Side-chain replacements in an antibody Fv modelled against Arabidopsis CPL3

The starting design was an antibody Fv that lay across several helices and a short strand of RNA polymerase II C-terminal domain phosphatase-like 3 (CPL3) from Arabidopsis thaliana. All structures and binding effects described here were computed and would have to be confirmed by experiment.

Target sequence: FASQKLSLVLDIDHTLLNSAKFNEVESRHEEILRKKEEQDREKPYRHLFRFLHMGMWTKLRPGIWNFLEKASKLYELHLYTMGNKLYATEMAKLLDPKGVLFNGRVISKGDDGDPLDGDERVPKSKDLEGVMGMESSVVIIDDSVRVWPQHKMNLIAVERYLYFPCSRRQFGLLGPSLLEL

Starting design: VH: EVQLVQSGAEVKKPGESLKISCKGSGYSFTQYFLGWVRQMPGKGLDWIGIIYPGDSDTHYSPSFQGQVTMSVDKSITTAYLQWNSLKASDTAMYYCARDYNDKGEYTFDYWGQGTLVTVSS VL: DIQMTQSPSSLSASVGDRVTITCRASQSISKYLNWYQQKPEKAPKSLIYVASSLQSGVPSRFSGSGSGTDFTLTISSLQPEDFATYYCQQDYSIPLTFGQGTKLEIK

Predicted structure:
Amino acid sequence: FASQKLSLVLDIDHTLLNSAKFNEVESRHEEILRKKEEQDREKPYRHLFRFLHMGMWTKLRPGIWNFLEKASKLYELHLYTMGNKLYATEMAKLLDPKGVLFNGRVISKGDDGDPLDGDERVPKSKDLEGVMGMESSVVIIDDSVRVWPQHKMNLIAVERYLYFPCSRRQFGLLGPSLLEL
Amino acid sequence: EVQLVQSGAEVKKPGESLKISCKGSGYSFTQYFLGWVRQMPGKGLDWIGIIYPGDSDTHYSPSFQGQVTMSVDKSITTAYLQWNSLKASDTAMYYCARDYNDKGEYTFDYWGQGTLVTVSS
Amino acid sequence: DIQMTQSPSSLSASVGDRVTITCRASQSISKYLNWYQQKPEKAPKSLIYVASSLQSGVPSRFSGSGSGTDFTLTISSLQPEDFATYYCQQDYSIPLTFGQGTKLEIK
């Protein structure tokens, strides 16, 4: 128990970053994204990435690099996503290129128990099973309250990060996305 | 040390089946895409496809879709390229390569030595 | 499909020469271009990725530039070991496609 830290469980999508599939991005926005991505490469810390094999764009939330640096000094960091293992692995590598932040503390639920369409075996909620440590010493940061039915007292809900137009539409929001501004 | 070791040269007749292998070592086999590339004698490089060993997700070139099958056995860190019925036009060198990703920047950074497949009557 | 066209198809040069090989994409591929070196009877070797980044262990005499549709590979001072065929390859869109290759012969 020497040098113990509290655990910090971080949601990925709409909390730390926003991803959009190629087929969800209009041609005019794809052109803008290509230009922004080229400009972003000239900056000391990149925030915009294109993943051909997953067929998606990923935009990191502003301030993410400073946040992760400071949080890692105070907390034992965990990533937790409803995405599949490929996605979780790629986002963990992106957020932790040196492998020193998460050390394998990455939970992905998108592959669990899914051979069937509409199968109730597919997880629709998150829980702290698989997170090492005492439940009372865990802090959760997530944009969605509903996915944490059992741990609301541990949850710090954050405003969704919605960079892409398709992400705003996913949540039924009108008006321009951050990409469009 | 990252290594991709491919199975030996094959001499076959048209209509025969064939399965060639590519064994990866020195890296986490299930965490990187693996690609297959064909080189016909005296010709350039043709992309066949990529496979993700973690879940066997595949993308084939349209030119090869339905012509070959990519698969993996992750318990022995081995990828396969398979034909059900070889044609003389399948005569070529076949390479496997690790498709390395750094922040969405994909490149074939390590290549197998190649497997020469000769199909002749 | 994105077609990649290299120029020239072959060239001869002397040790110490500056050599430039070009690659043109049939549509914009941003900076998603790789260069490979292949020596006779050997597997290709990664040389440059994302248009201009040198792969680990590649000598600094190699450089790449370009964005959009037009890309170049430059060897600033040609060495005897640079005799090879060079391929560009785009990783912007599936299917991945290679240029037809440029054979470099050293006199």

Binder residues carry the prefix H: (heavy chain) or L: (light chain), and target residues have none. Numbering is sequential along each chain.

At the centre, H:Tyr106 lay against Phe51, Leu52 and His53. H:Phe33 and H:Ile50 also touched His53, and H:Asp99 hydrogen-bonded to it. H:Glu105 formed salt bridges with Arg41 and Arg46, while the light chain met Arg50, Leu52 and a charged helical surface comprising Glu30, Arg34, Glu37 and Glu38. This design was the first lead.

Trial 1. H:G104D was computed to be strongly unfavorable. This CDR-H3 glycine had only grazed Arg50 and Phe51, and with aspartate the Fv could not be placed reliably. The loop may need the small size or backbone freedom of glycine.

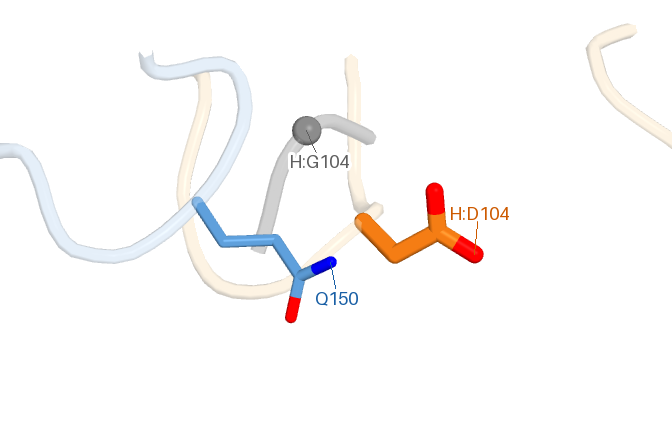
H:G104D near target Gln150, with the old binder laid onto the new pose (old side chain gray, new side chain orange, target residues blue). In every panel, a dashed line is a polar contact in that particular model; the text goes by what most predictions agree on, which may be fewer bonds.

Trial 2. H:Y106R was far inferior to the starting design by the score. Tyrosine had covered Phe51, Leu52 and His53, whereas the arginine variant had no dependable binding mode. A positive charge was probably costly against this largely nonpolar patch.

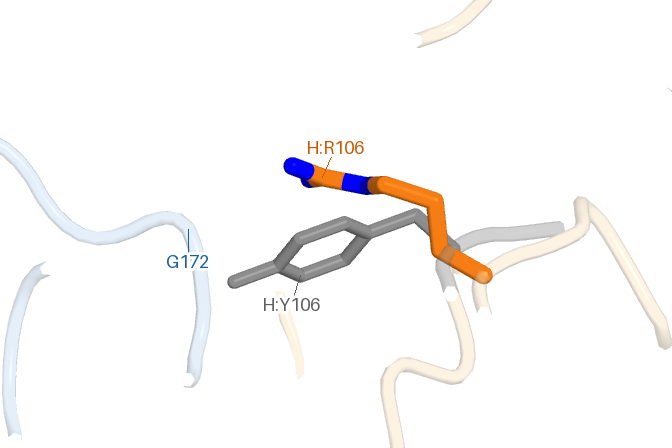
H:Y106R and target Gly172, with the old binder superimposed on the new pose.

Trial 3. The predicted effect of H:Y106K was strongly negative. The same ring contacts were given up, and the placement again became uncertain. This supported the inference that the site tolerates long cationic side chains poorly, and tyrosine was retained.

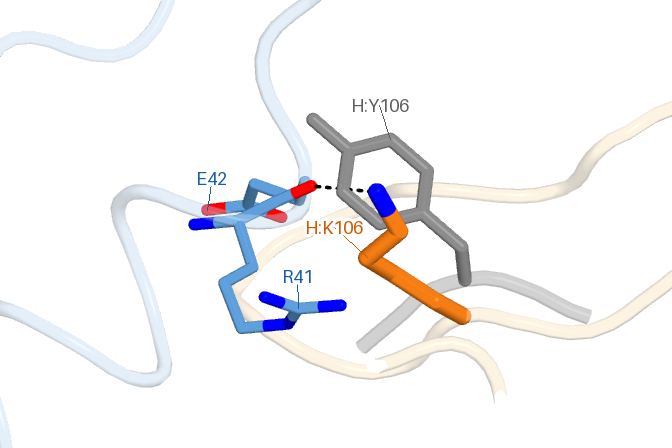
H:Y106K and target Arg41 and Glu42, with the old binder superimposed on the new pose.

Trial 4. L:I94L was essentially neutral by the score and was not kept. Both isomers rested on Leu52, consistent with a conservative hydrophobic exchange in CDR-L3. Changes elsewhere may have offset one another: L:Lys31 gained a salt bridge to Glu42, for example, while L:Tyr92 lost its hydrogen bond to Glu30.

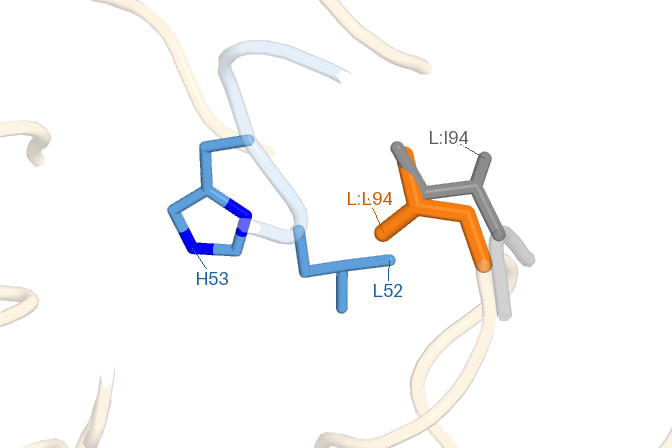
L:I94L beside target Leu52 and His53.

Trial 5. L:D91N was computed to be favorable, and this variant became the current lead. Either side chain at this CDR-L3 position only brushed Leu52, so the benefit may have come from removing a charge beside a hydrophobic residue. Elsewhere, H:Tyr106 gained a hydrogen bond to the His53 backbone, while H:Gln31 left Thr89 and L:Tyr92 lost its hydrogen bond to Arg34.

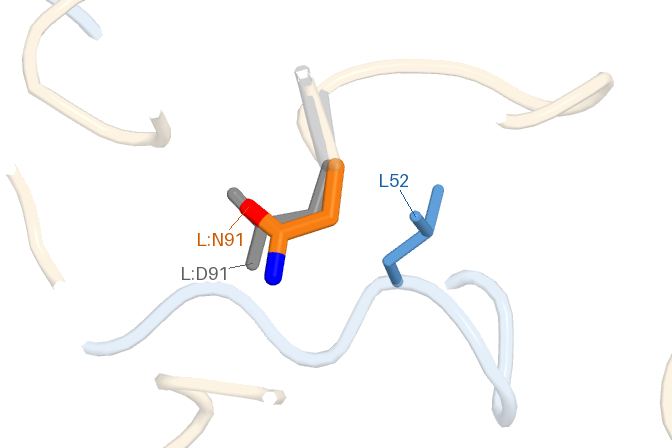
L:D91N beside target Leu52.

Trial 6. H:F33Y with L:I94M was about level with the current lead, and neither was kept. In CDR-H1, tyrosine preserved the packing against His53 and Leu86 and added a hydrogen bond to the His53 backbone. Methionine reached His53 as well as Leu52. A new approach of H:Asp55 to the similarly charged Asp111 may have cancelled these gains.

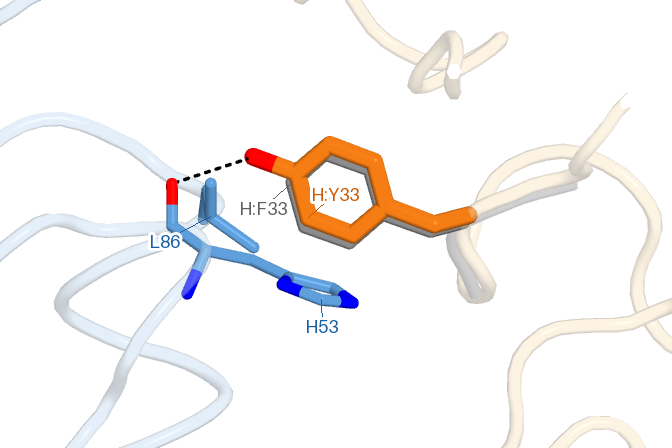
H:F33Y beside target His53 and Leu86.

Trial 7. Combining H:F33S and L:Y32R had a large negative predicted effect. The pair removed one ring from His53 and Leu86 and another from Glu37 and Arg50, along with the tyrosine's hydrogen bond to Glu37. No reliable pose remained. Loss of aromatic packing was a plausible cause, although the two replacements were not tested separately.

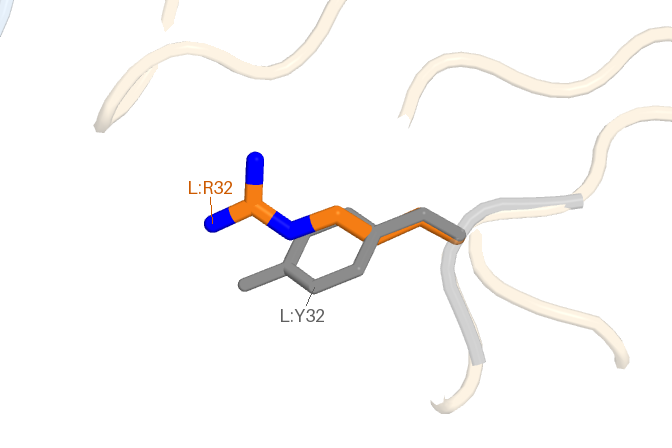
L:Y32R, with the old binder superimposed on the new pose and no target residue near enough to draw.

Trial 8. The variant with L:S30R and L:Y92W was inferior by the score. In CDR-L1, arginine exchanged serine's hydrogen bond to Glu38 for a salt bridge, but also pressed against the positive Arg34. Tryptophan kept the packing on Arg34 and Arg50 and the backbone hydrogen bond to Arg50, but lost tyrosine's bond to Glu30. Either the repulsion or the missing bond could have outweighed the new ion pair.

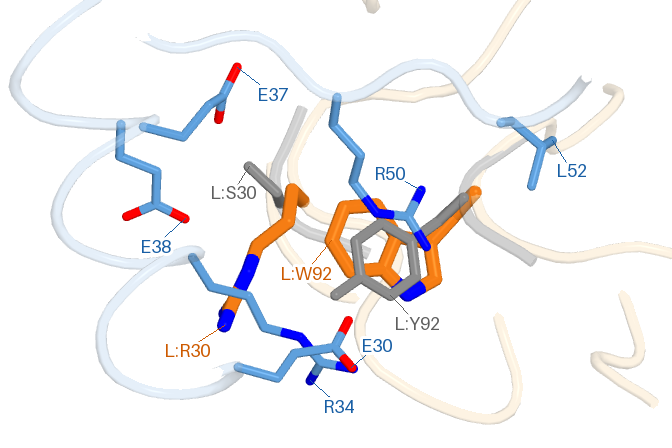
L:Y92W and L:S30R among target Glu30, Arg34, Glu37, Glu38, Arg50 and Leu52.

Trial 9. The predicted effect of H:F33W with H:E105D was positive, and both were carried forward. Tryptophan presented a larger ring to His53 and Leu86. The shorter aspartate kept the salt bridges to Arg41 and Arg46, despite lying near the acidic Glu37. The H:Gln31 backbone gained a hydrogen bond to Lys93 and L:Tyr92 regained its bond to Arg34, while H:Tyr106 lost its bond to the His53 backbone. Neither replacement could be credited alone.

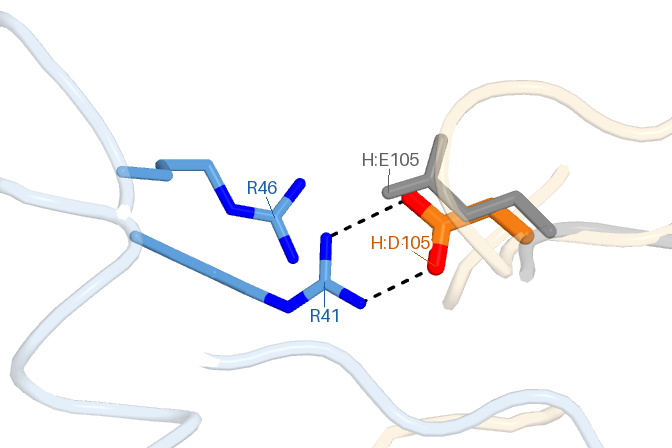
H:E105D beside target Arg41 and Arg46.

Trial 10. H:N101R with L:I94V was computed to be unfavorable. The CDR-H3 asparagine had touched Phe51 and hydrogen-bonded to Glu90, but arginine found no stable partner. Valine still met Leu52, making the lost asparagine contacts the likelier explanation. New packing of H:Tyr32 and H:Tyr100 against Lys93 evidently did not compensate.

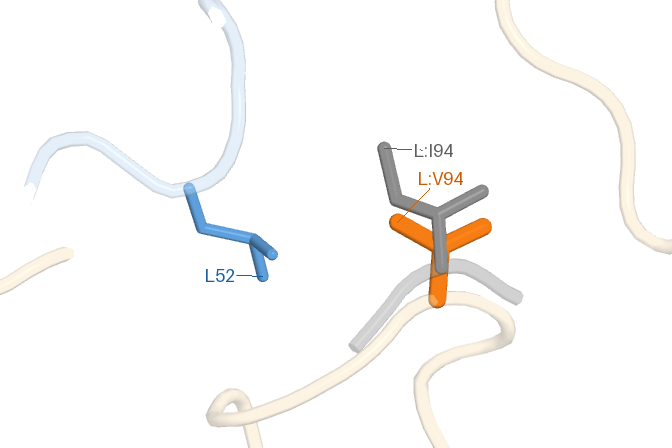
L:I94V beside target Leu52.

Trial 11. L:V50A with L:N91Y gave a variant that was superior by the score and became the current lead. Before and after, L:50 in CDR-L2 made only marginal contact with Arg41, as did L:91 with Leu52. Elsewhere, L:Lys31 settled against Glu38 and H:Trp33 lost its packing on Leu86. These contacts did not explain the improvement.

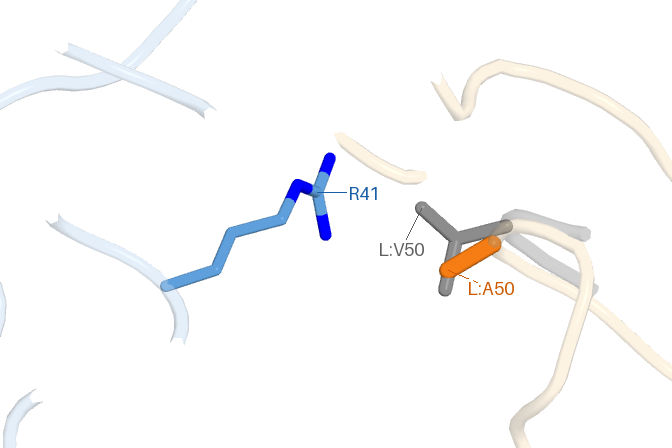
L:V50A beside target Arg41.

Trial 12. For H:H59N with H:K103Y, the predicted effect was negative. The CDR-H2 histidine had hydrogen-bonded to the backbone of His53, which asparagine scarcely reached. Tyrosine kept lysine's packing on Phe49 and Leu94 and extended it to Pro97. The lost hydrogen bond, or the lost lysine charge, may have mattered more than the added surface.

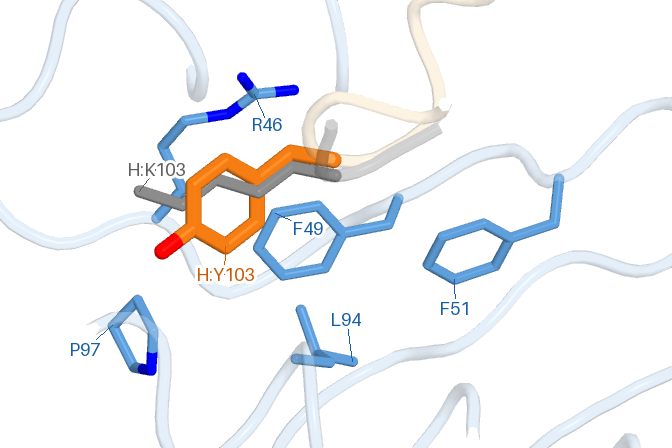
H:K103Y among target Arg46, Phe49, Phe51, Leu94 and Pro97.

Trial 13. H:Y52M with H:Y106N was computed to be slightly unfavorable. Methionine in CDR-H2 largely gave up the contact with Leu86, and asparagine replaced the central ring packing with a hydrogen bond to His53. That bond and new CDR-L1 contacts with Arg34 and Arg41 may have softened the loss. In this background, a neutral polar residue at H:106 appeared far less disruptive than arginine or lysine had been in the starting design.

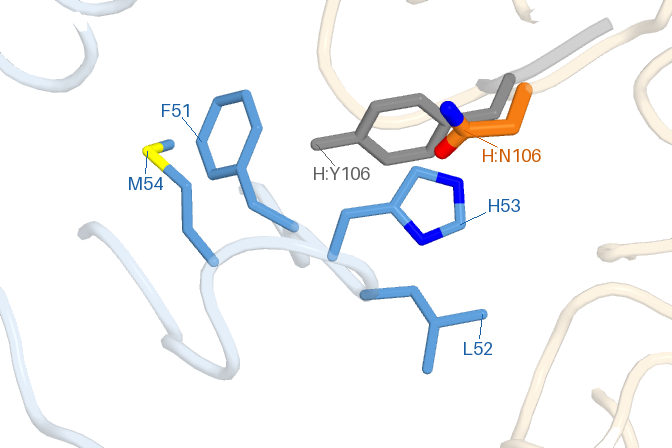
H:Y106N beside target Phe51, Leu52, His53 and Met54.

Trial 14. L:K31R had no appreciable predicted effect and was not adopted. Arginine kept the contact with Glu38 and added a salt bridge to Glu42, but it also approached Arg41. Attraction and repulsion may have balanced on this surface of mixed charge.

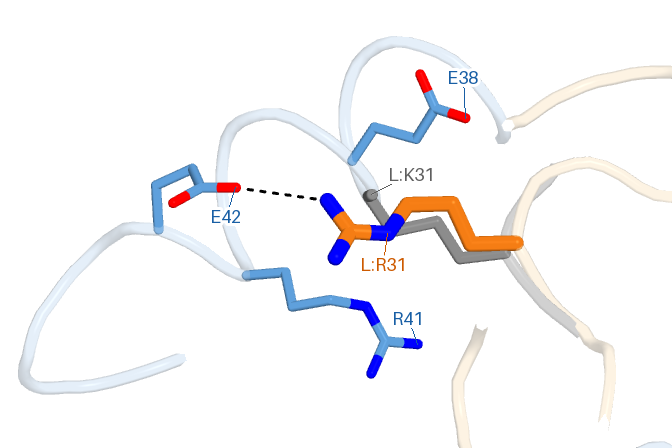
L:K31R beside target Glu38, Arg41 and Glu42.

The best design overall was that of trial 11, which was far superior to the start by the score. It carried H:F33W, H:E105D, L:V50A and L:D91Y, the last by way of asparagine.

Final design: VH: EVQLVQSGAEVKKPGESLKISCKGSGYSFTQYWLGWVRQMPGKGLDWIGIIYPGDSDTHYSPSFQGQVTMSVDKSITTAYLQWNSLKASDTAMYYCARDYNDKGDYTFDYWGQGTLVTVSS VL: DIQMTQSPSSLSASVGDRVTITCRASQSISKYLNWYQQKPEKAPKSLIYAASSLQSGVPSRFSGSGSGTDFTLTISSLQPEDFATYYCQQYYSIPLTFGQGTKLEIK

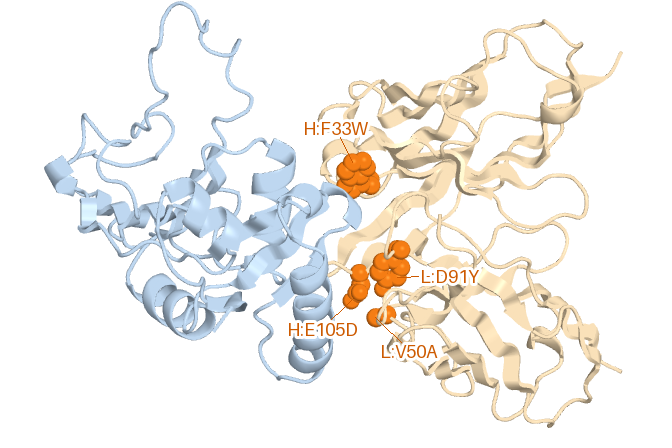
The final complex, with the target in pale blue, the binder in pale orange and side chains that differ from the start as orange spheres.

Taken together, the predictions favored a binder that enclosed the Phe51, Leu52 and His53 patch, with aromatic rings at H:33 and H:106, aliphatic side chains at H:50 and L:94, and hydrogen bonds from H:His59 and H:Asp99. Around this core, the confidently modelled final interface used H:Asn101 at Glu90, H:Tyr52 at Leu86, H:Lys103 at Phe49 and Leu94, and an acid at H:105 facing Arg41. L:Tyr32 and L:Tyr92 combined packing on Arg50 with hydrogen bonds to the charged helix. The predictions also favored glycine at H:104 and an uncharged residue at L:91, with the best result from tyrosine paired with alanine at L:50. They disfavored aspartate at H:104, positive charge at H:106 and joint removal of the rings at H:33 and L:32, and no variant that added an arginine improved predicted binding, even when it formed a new salt bridge.